Mutating a nanobody against a Seleniivibrio response regulator

The target is a response regulator receiver domain-containing protein from Seleniivibrio.

Target sequence: MRKRVLLIDDEEYFRSSVKIALKREGIQVTDEQDGTDGMRNIMLSMSTGDLYDLIILDIMMPGLTGIDILEFILQNELDIPVIVVTGYMDYDLRFFCSNIKRIKVMEKPFSHDMLVSEVLSMLSGGANER

Starting nanobody, numbered sequentially along the chain: QVQLQESGGGLVQPGGSLRLSCAASGDVSLILMMGWYRQSPGKQRELVATINSGGKKHHVYSVKGRFTISRENAKNAWYLQMNSLKPEDTGVYYCHALLRGGNDSWGQGTQVTVSS

Modelled complex:
Amino acid sequence: MRKRVLLIDDEEYFRSSVKIALKREGIQVTDEQDGTDGMRNIMLSMSTGDLYDLIILDIMMPGLTGIDILEFILQNELDIPVIVVTGYMDYDLRFFCSNIKRIKVMEKPFSHDMLVSEVLSMLSGGANER
Amino acid sequence: QVQLQESGGGLVQPGGSLRLSCAASGDVSLILMMGWYRQSPGKQRELVATINSGGKKHHVYSVKGRFTISRENAKNAWYLQMNSLKPEDTGVYYCHALLRGGNDSWGQGTQVTVSS
């Protein structure tokens, strides 16, 4: 069973580091530098019926924001775990945390090892409700 | 194969309204989701709105409350009603169809210019 992760973040070094670390864990990673390309990948996965197993999502990106992606996920009732990576926490994230079943927020800064550990935990289905 | 034809673009004053239309032809049964995208000068193409086959709509934050995507099944037509237009809404607007089997189709684009 191959796990597929979509990584959407505009920081190239971060994307490269996380992608390498996740690949070492046997995870197939698709990475995008902006929300528009990330959204299109989500839509294409819907059209094949082979959704991503987890999305790692930066909120503050040029163009289409992480908030737009979270709204799309919620409105289309997509059952995909989401890890939000952000340097900023506000009211809008609390709404999504209450309404998306499997969501985790990780506030920068953190090590990519910490992110990989969280990814693996969420991909194993996590014993707790989410 | 699905072909998309946009219409309805033009020049409009700030605060004005336009209605874009998208007519689909070909194997329209393949369409899972329709959307509108826009591309402003010097920027990447960005999503504006979507509507799925069940009628559920999504509008991006920047247009929420001002733009409305809709469809008319009898005509295989989709619309974008654009109200309270701003200069930052200027761009080429594209109709987009997400197709069963992992493909998509794009229209040719229609220019919207919001200028006083």

All structures and outcomes here are computed predictions, and none comes from an experiment.

Round 1 tries G102L in the nanobody's CDR3, and predicted binding is weaker. In the parent, the backbone of G102 hydrogen bonds to target S47, while the leucine variant cannot be placed reliably on the target. Glycine allows backbone angles and close approaches that leucine does not, which may matter here. G102 stays.

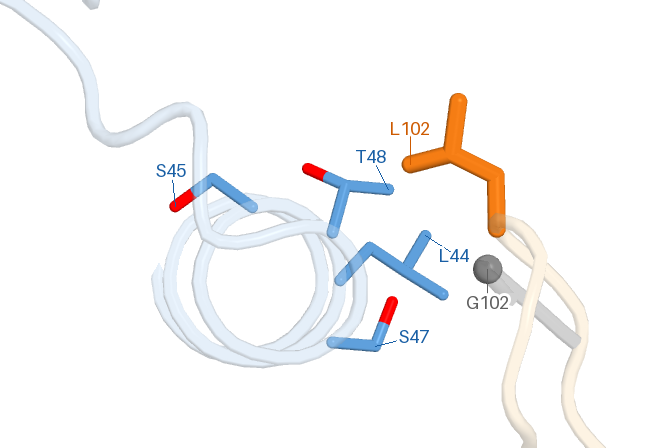
G102L near target L44, S45, S47 and T48, with the old side chain gray, the new one orange and target residues blue. Dashes in these pictures mark polar contacts in a single prediction; the text counts only contacts that most of the models share.

In round 2, the CDR3 mutation L98I is predicted to bind much more tightly. Leucine rests against target M43, L44 and S47, and isoleucine keeps only the two hydrophobic partners. Elsewhere, nanobody L47 gives up target M43 and gains a backbone hydrogen bond to target T36, while nanobody T50 and D104 pick up target M43 and L44, respectively. Isoleucine branches closer to the backbone, and that shape may let the surrounding surface settle better. L98I goes into the parent.

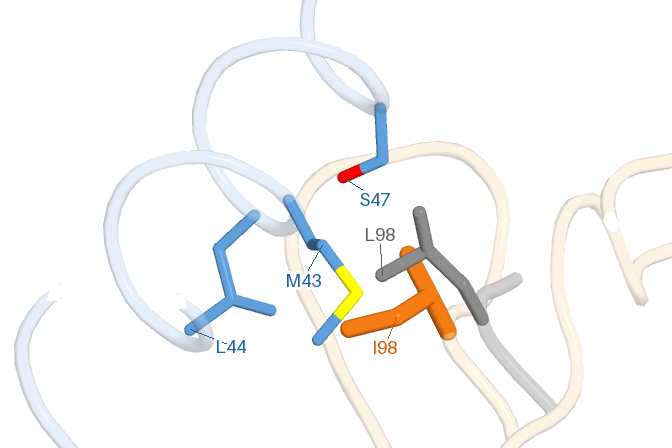
L98I with target M43, L44 and S47.

Round 3 tests G101L, also in CDR3, which is predicted to be very harmful. The glycine makes a backbone-to-backbone hydrogen bond with target S47, but with leucine there is no dependable model of the complex to compare. A branched hydrophobic group may be a poor fit beside this polar spot. The parent is unchanged.

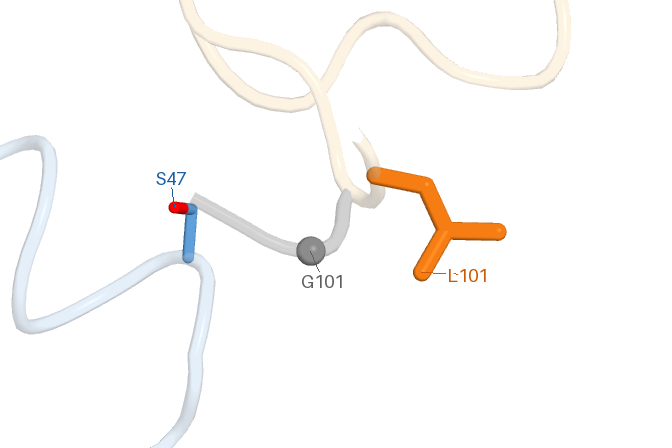
G101L by target S47, with the variant laid onto the parent's pose.

Round 4 brings H58F in CDR2, and predicted binding is stronger. Histidine lies against target D68, E71, F72 and Q75, with hydrogen bonds to Q75 and the D68 backbone. Phenylalanine cannot make those bonds, but it keeps D68, E71 and F72 and reaches target M39. Nanobody V60 also loses contact with target D68. A nonpolar ring beside methionine and phenylalanine seems to be worth more than what is lost, and F58 is carried forward.

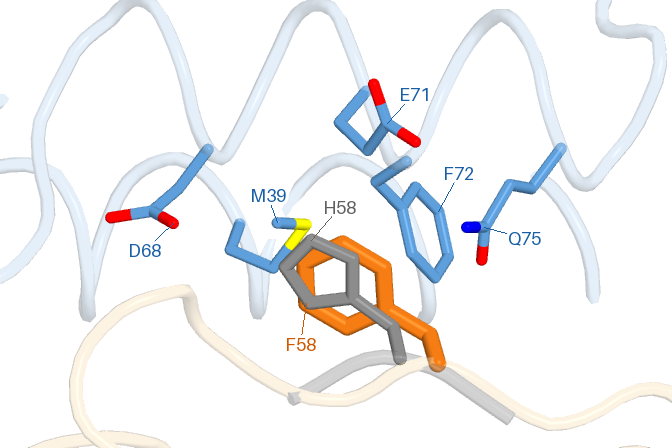
H58F among target M39, D68, E71, F72 and Q75.

R100S, the CDR3 mutation in round 5, is predicted to be harmless, with no real gain either. Arginine and serine both just graze target S47, so the positive charge appears to do little. The backbone hydrogen bond from nanobody G101 to target S47 disappears at no evident cost. The parent keeps R100.

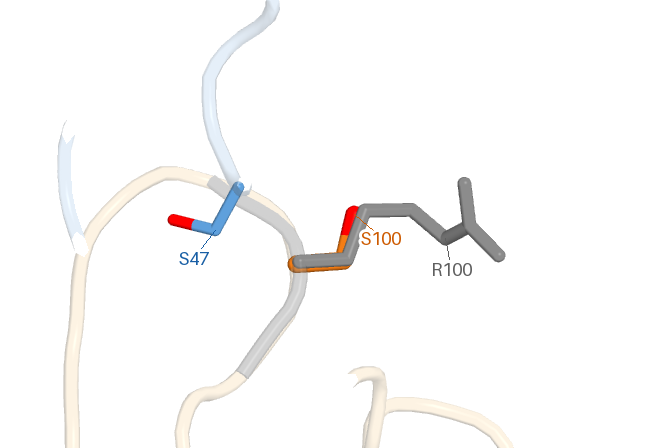
R100S next to target S47.

Round 6 turns to CDR1 with L32N, and predicted binding is about the same. Both side chains sit against target S47. A small polar partner offers little hydrophobic surface, which may be why an amide serves as well as leucine. L32 is retained.

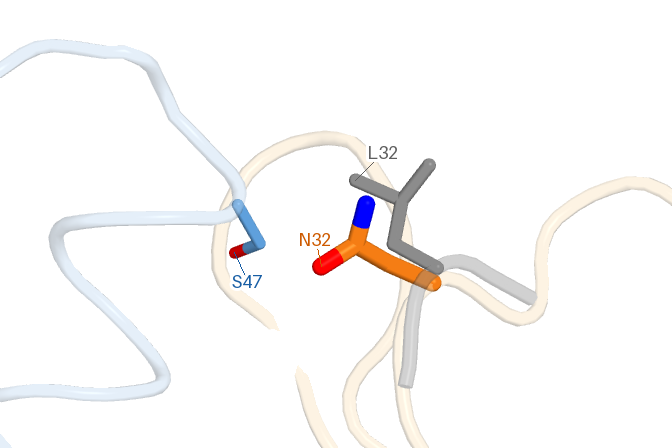
L32N beside target S47.

With R100T in round 7, predicted binding is essentially unchanged. Threonine, like arginine, only brushes target S47, and a new contact between nanobody K56 and target Q75 brings no clear benefit. The mutation is not kept.

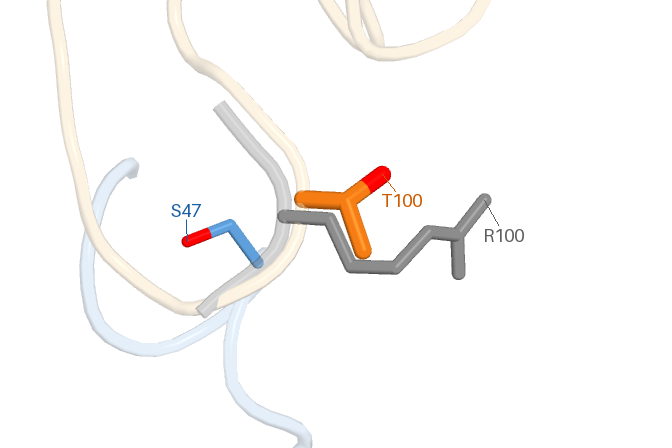
R100T next to target S47.

Round 8 makes M33F in CDR1, and this variant is predicted to bind more tightly. Methionine contacts target M43 and F72, and phenylalanine holds both while adding target M46. The broad, rigid ring probably covers this hydrophobic patch between two helices more fully than a flexible chain does. F33 joins I98 and F58 in the parent.

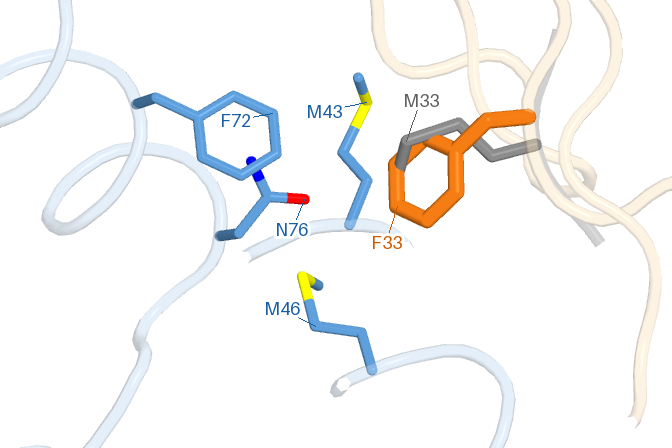
M33F with target M43, M46, F72 and N76.

In round 9, G101E is predicted to be harmful. Glycine's backbone hydrogen bond with target S47 is lost, and glutamate makes only glancing contact with target S47 and T48. The carboxylate finds no partner, which could be a liability, since the missing bond alone costs little in round 5. G101 stays.

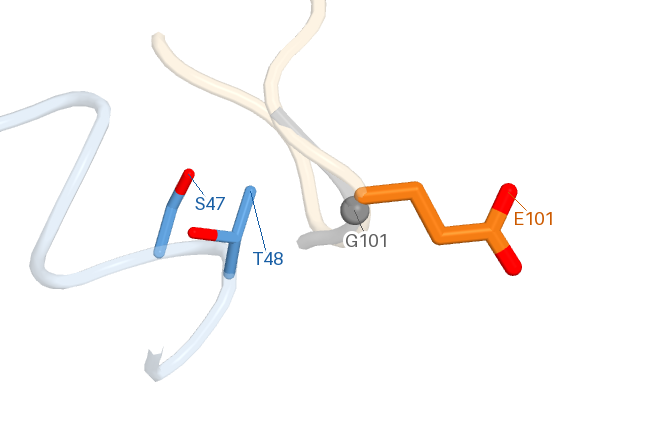
G101E near target S47 and T48.

Round 10 repeats R100S, now on the parent containing F33, and it is again predicted to be harmless. Either residue has only marginal contact with target S47, as expected for a position at the rim of the interface. Arginine remains.

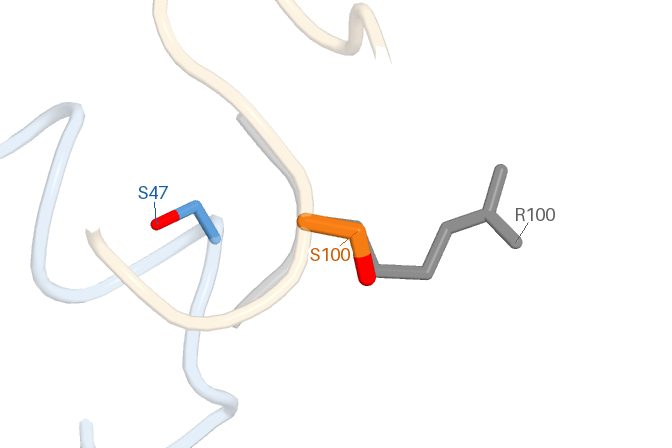
R100S by target S47 in the F33 background.

Round 11 is the reversion F58H, and predicted binding is much weaker. In this parent, phenylalanine contacts target M39, D68, E71, F72 and Q75, whereas the histidine variant has no trustworthy bound model. This agrees with round 4 in favoring the nonpolar ring, though the contacts do not explain why the difference is larger now. F58 is kept.

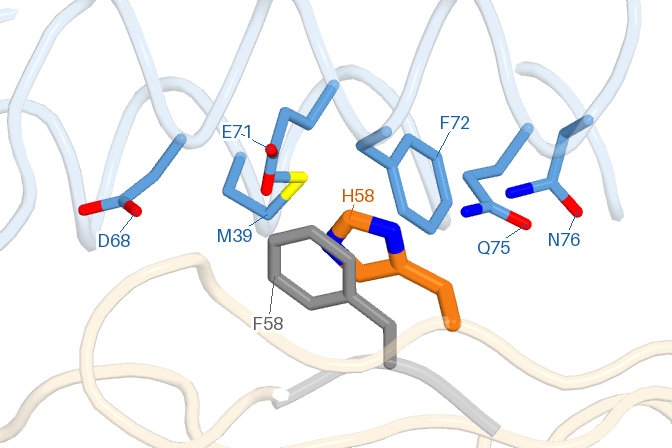
F58H among target M39, D68, E71, F72, Q75 and N76.

For round 12, the CDR2 mutation N52L is predicted to bind more weakly. Asparagine hardly reaches target N76, while leucine presses against target M46, F72 and N76. However, nanobody F33 loses target F72, and nanobody L99 loses a backbone hydrogen bond to target S47. Leucine seems to compete for a surface F33 already covers, so its extra contacts come at a neighbor's expense. N52 stays.

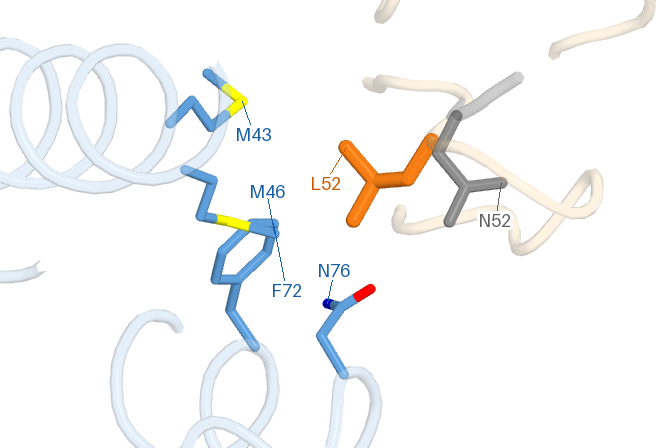
N52L with target M43, M46, F72 and N76.

Round 13 tries D104E in CDR3, which is predicted to be helpful. Both acids form a salt bridge with target R40 and lie against target L44, and the mutation costs the backbone hydrogen bond from nanobody L99 to target S47. The contacts alone do not explain the gain, although glutamate's extra methylene might allow a more relaxed salt bridge. E104 enters the parent.

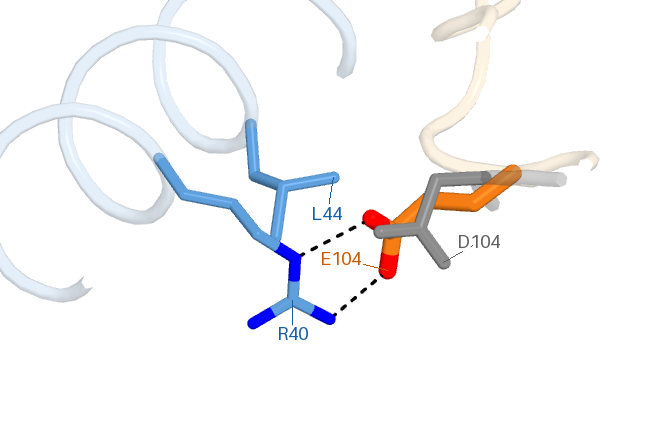
D104E with target R40 and L44.

In round 14, N52R leaves predicted binding much weaker. Asparagine has only its faint contact with target N76, and the arginine variant cannot be positioned with any certainty. Taken with N52L, this suggests there is little room for a larger side chain, whether hydrophobic or charged. The parent keeps N52.

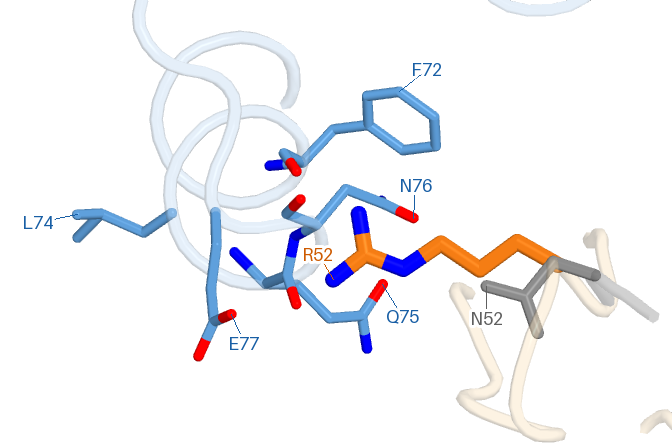
N52R near target F72, L74, Q75, N76 and E77, with the variant laid onto the parent's pose.

Round 15 tests G101K, which is predicted to be harmless. Lysine preserves the backbone hydrogen bond that glycine makes with target S47, so this position does not strictly require glycine. A flexible, positively charged chain may be easier to accommodate than leucine or glutamate, though those mutations are made on earlier parents. With nothing gained, G101 remains.

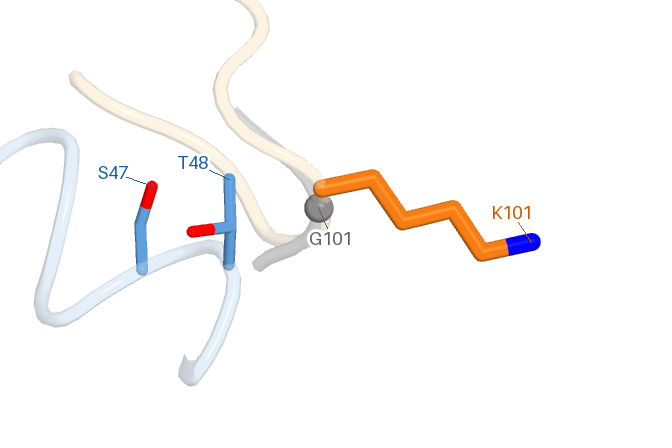
G101K near target S47 and T48.

I98F, in round 16, is predicted to be very harmful. Phenylalanine keeps isoleucine's contacts with target M43 and L44 and adds target S47. Meanwhile, nanobody Y37 and L47 lose their contact and hydrogen bond, respectively, with target T36, and nanobody K56 loses its hydrogen bond to the target Q75 backbone. The ring may act as a wedge that shifts the nanobody. Leucine also reaches target S47 and lacks the T36 hydrogen bond, which fits the idea that isoleucine seats the interface better than either. I98 stays.

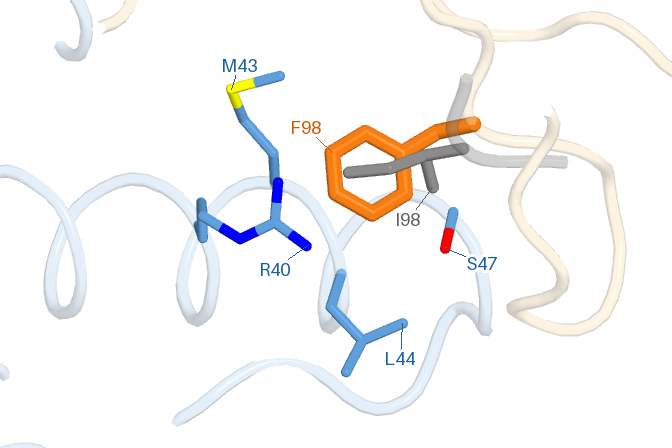
I98F with target R40, M43, L44 and S47.

The best design overall is the parent from round 13, carrying M33F/H58F/L98I/D104E. It is predicted to bind much more tightly than the starting nanobody, and its interface is modelled with confidence.

Final sequence: QVQLQESGGGLVQPGGSLRLSCAASGDVSLILFMGWYRQSPGKQRELVATINSGGKKFHVYSVKGRFTISRENAKNAWYLQMNSLKPEDTGVYYCHAILRGGNESWGQGTQVTVSS

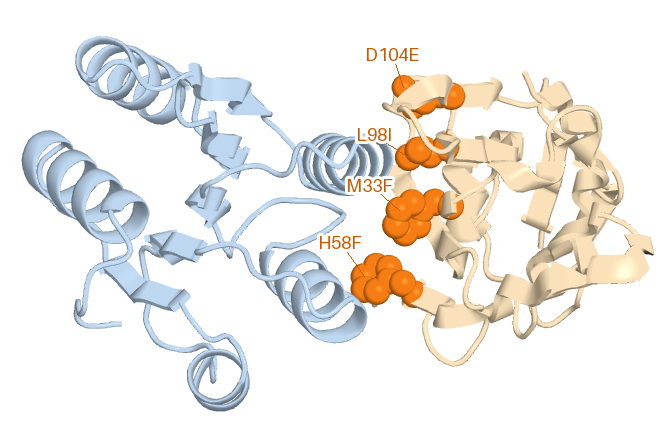
The whole final complex, with the target pale blue, the nanobody pale orange and the side chains that differ from the start as orange spheres.

For this target, the predictions favor well-fitted hydrophobic side chains over the helical surface formed by M39, M43, L44, M46 and F72. On the nanobody, that means isoleucine at 98 against target M43 and L44, phenylalanine at 33 against target M43, M46 and F72, and phenylalanine at 58 beside target M39 and F72. At 104 they favor glutamate over aspartate as the partner for target R40. Framework residues add support, with nanobody Y37 and L47 at target T36 and the backbone of nanobody Y61 at target D68.

Near target S47, the predictions favor keeping nanobody G101 and G102, although lysine is tolerated at 101. Nanobody positions 32 and 100 accept the polar replacements tried without benefit. The mutations to avoid, going by predicted binding, are leucine at 101 or 102, glutamate at 101, histidine at 58, and added bulk at 52 or 98, where a bigger side chain can gain contacts of its own while disrupting others.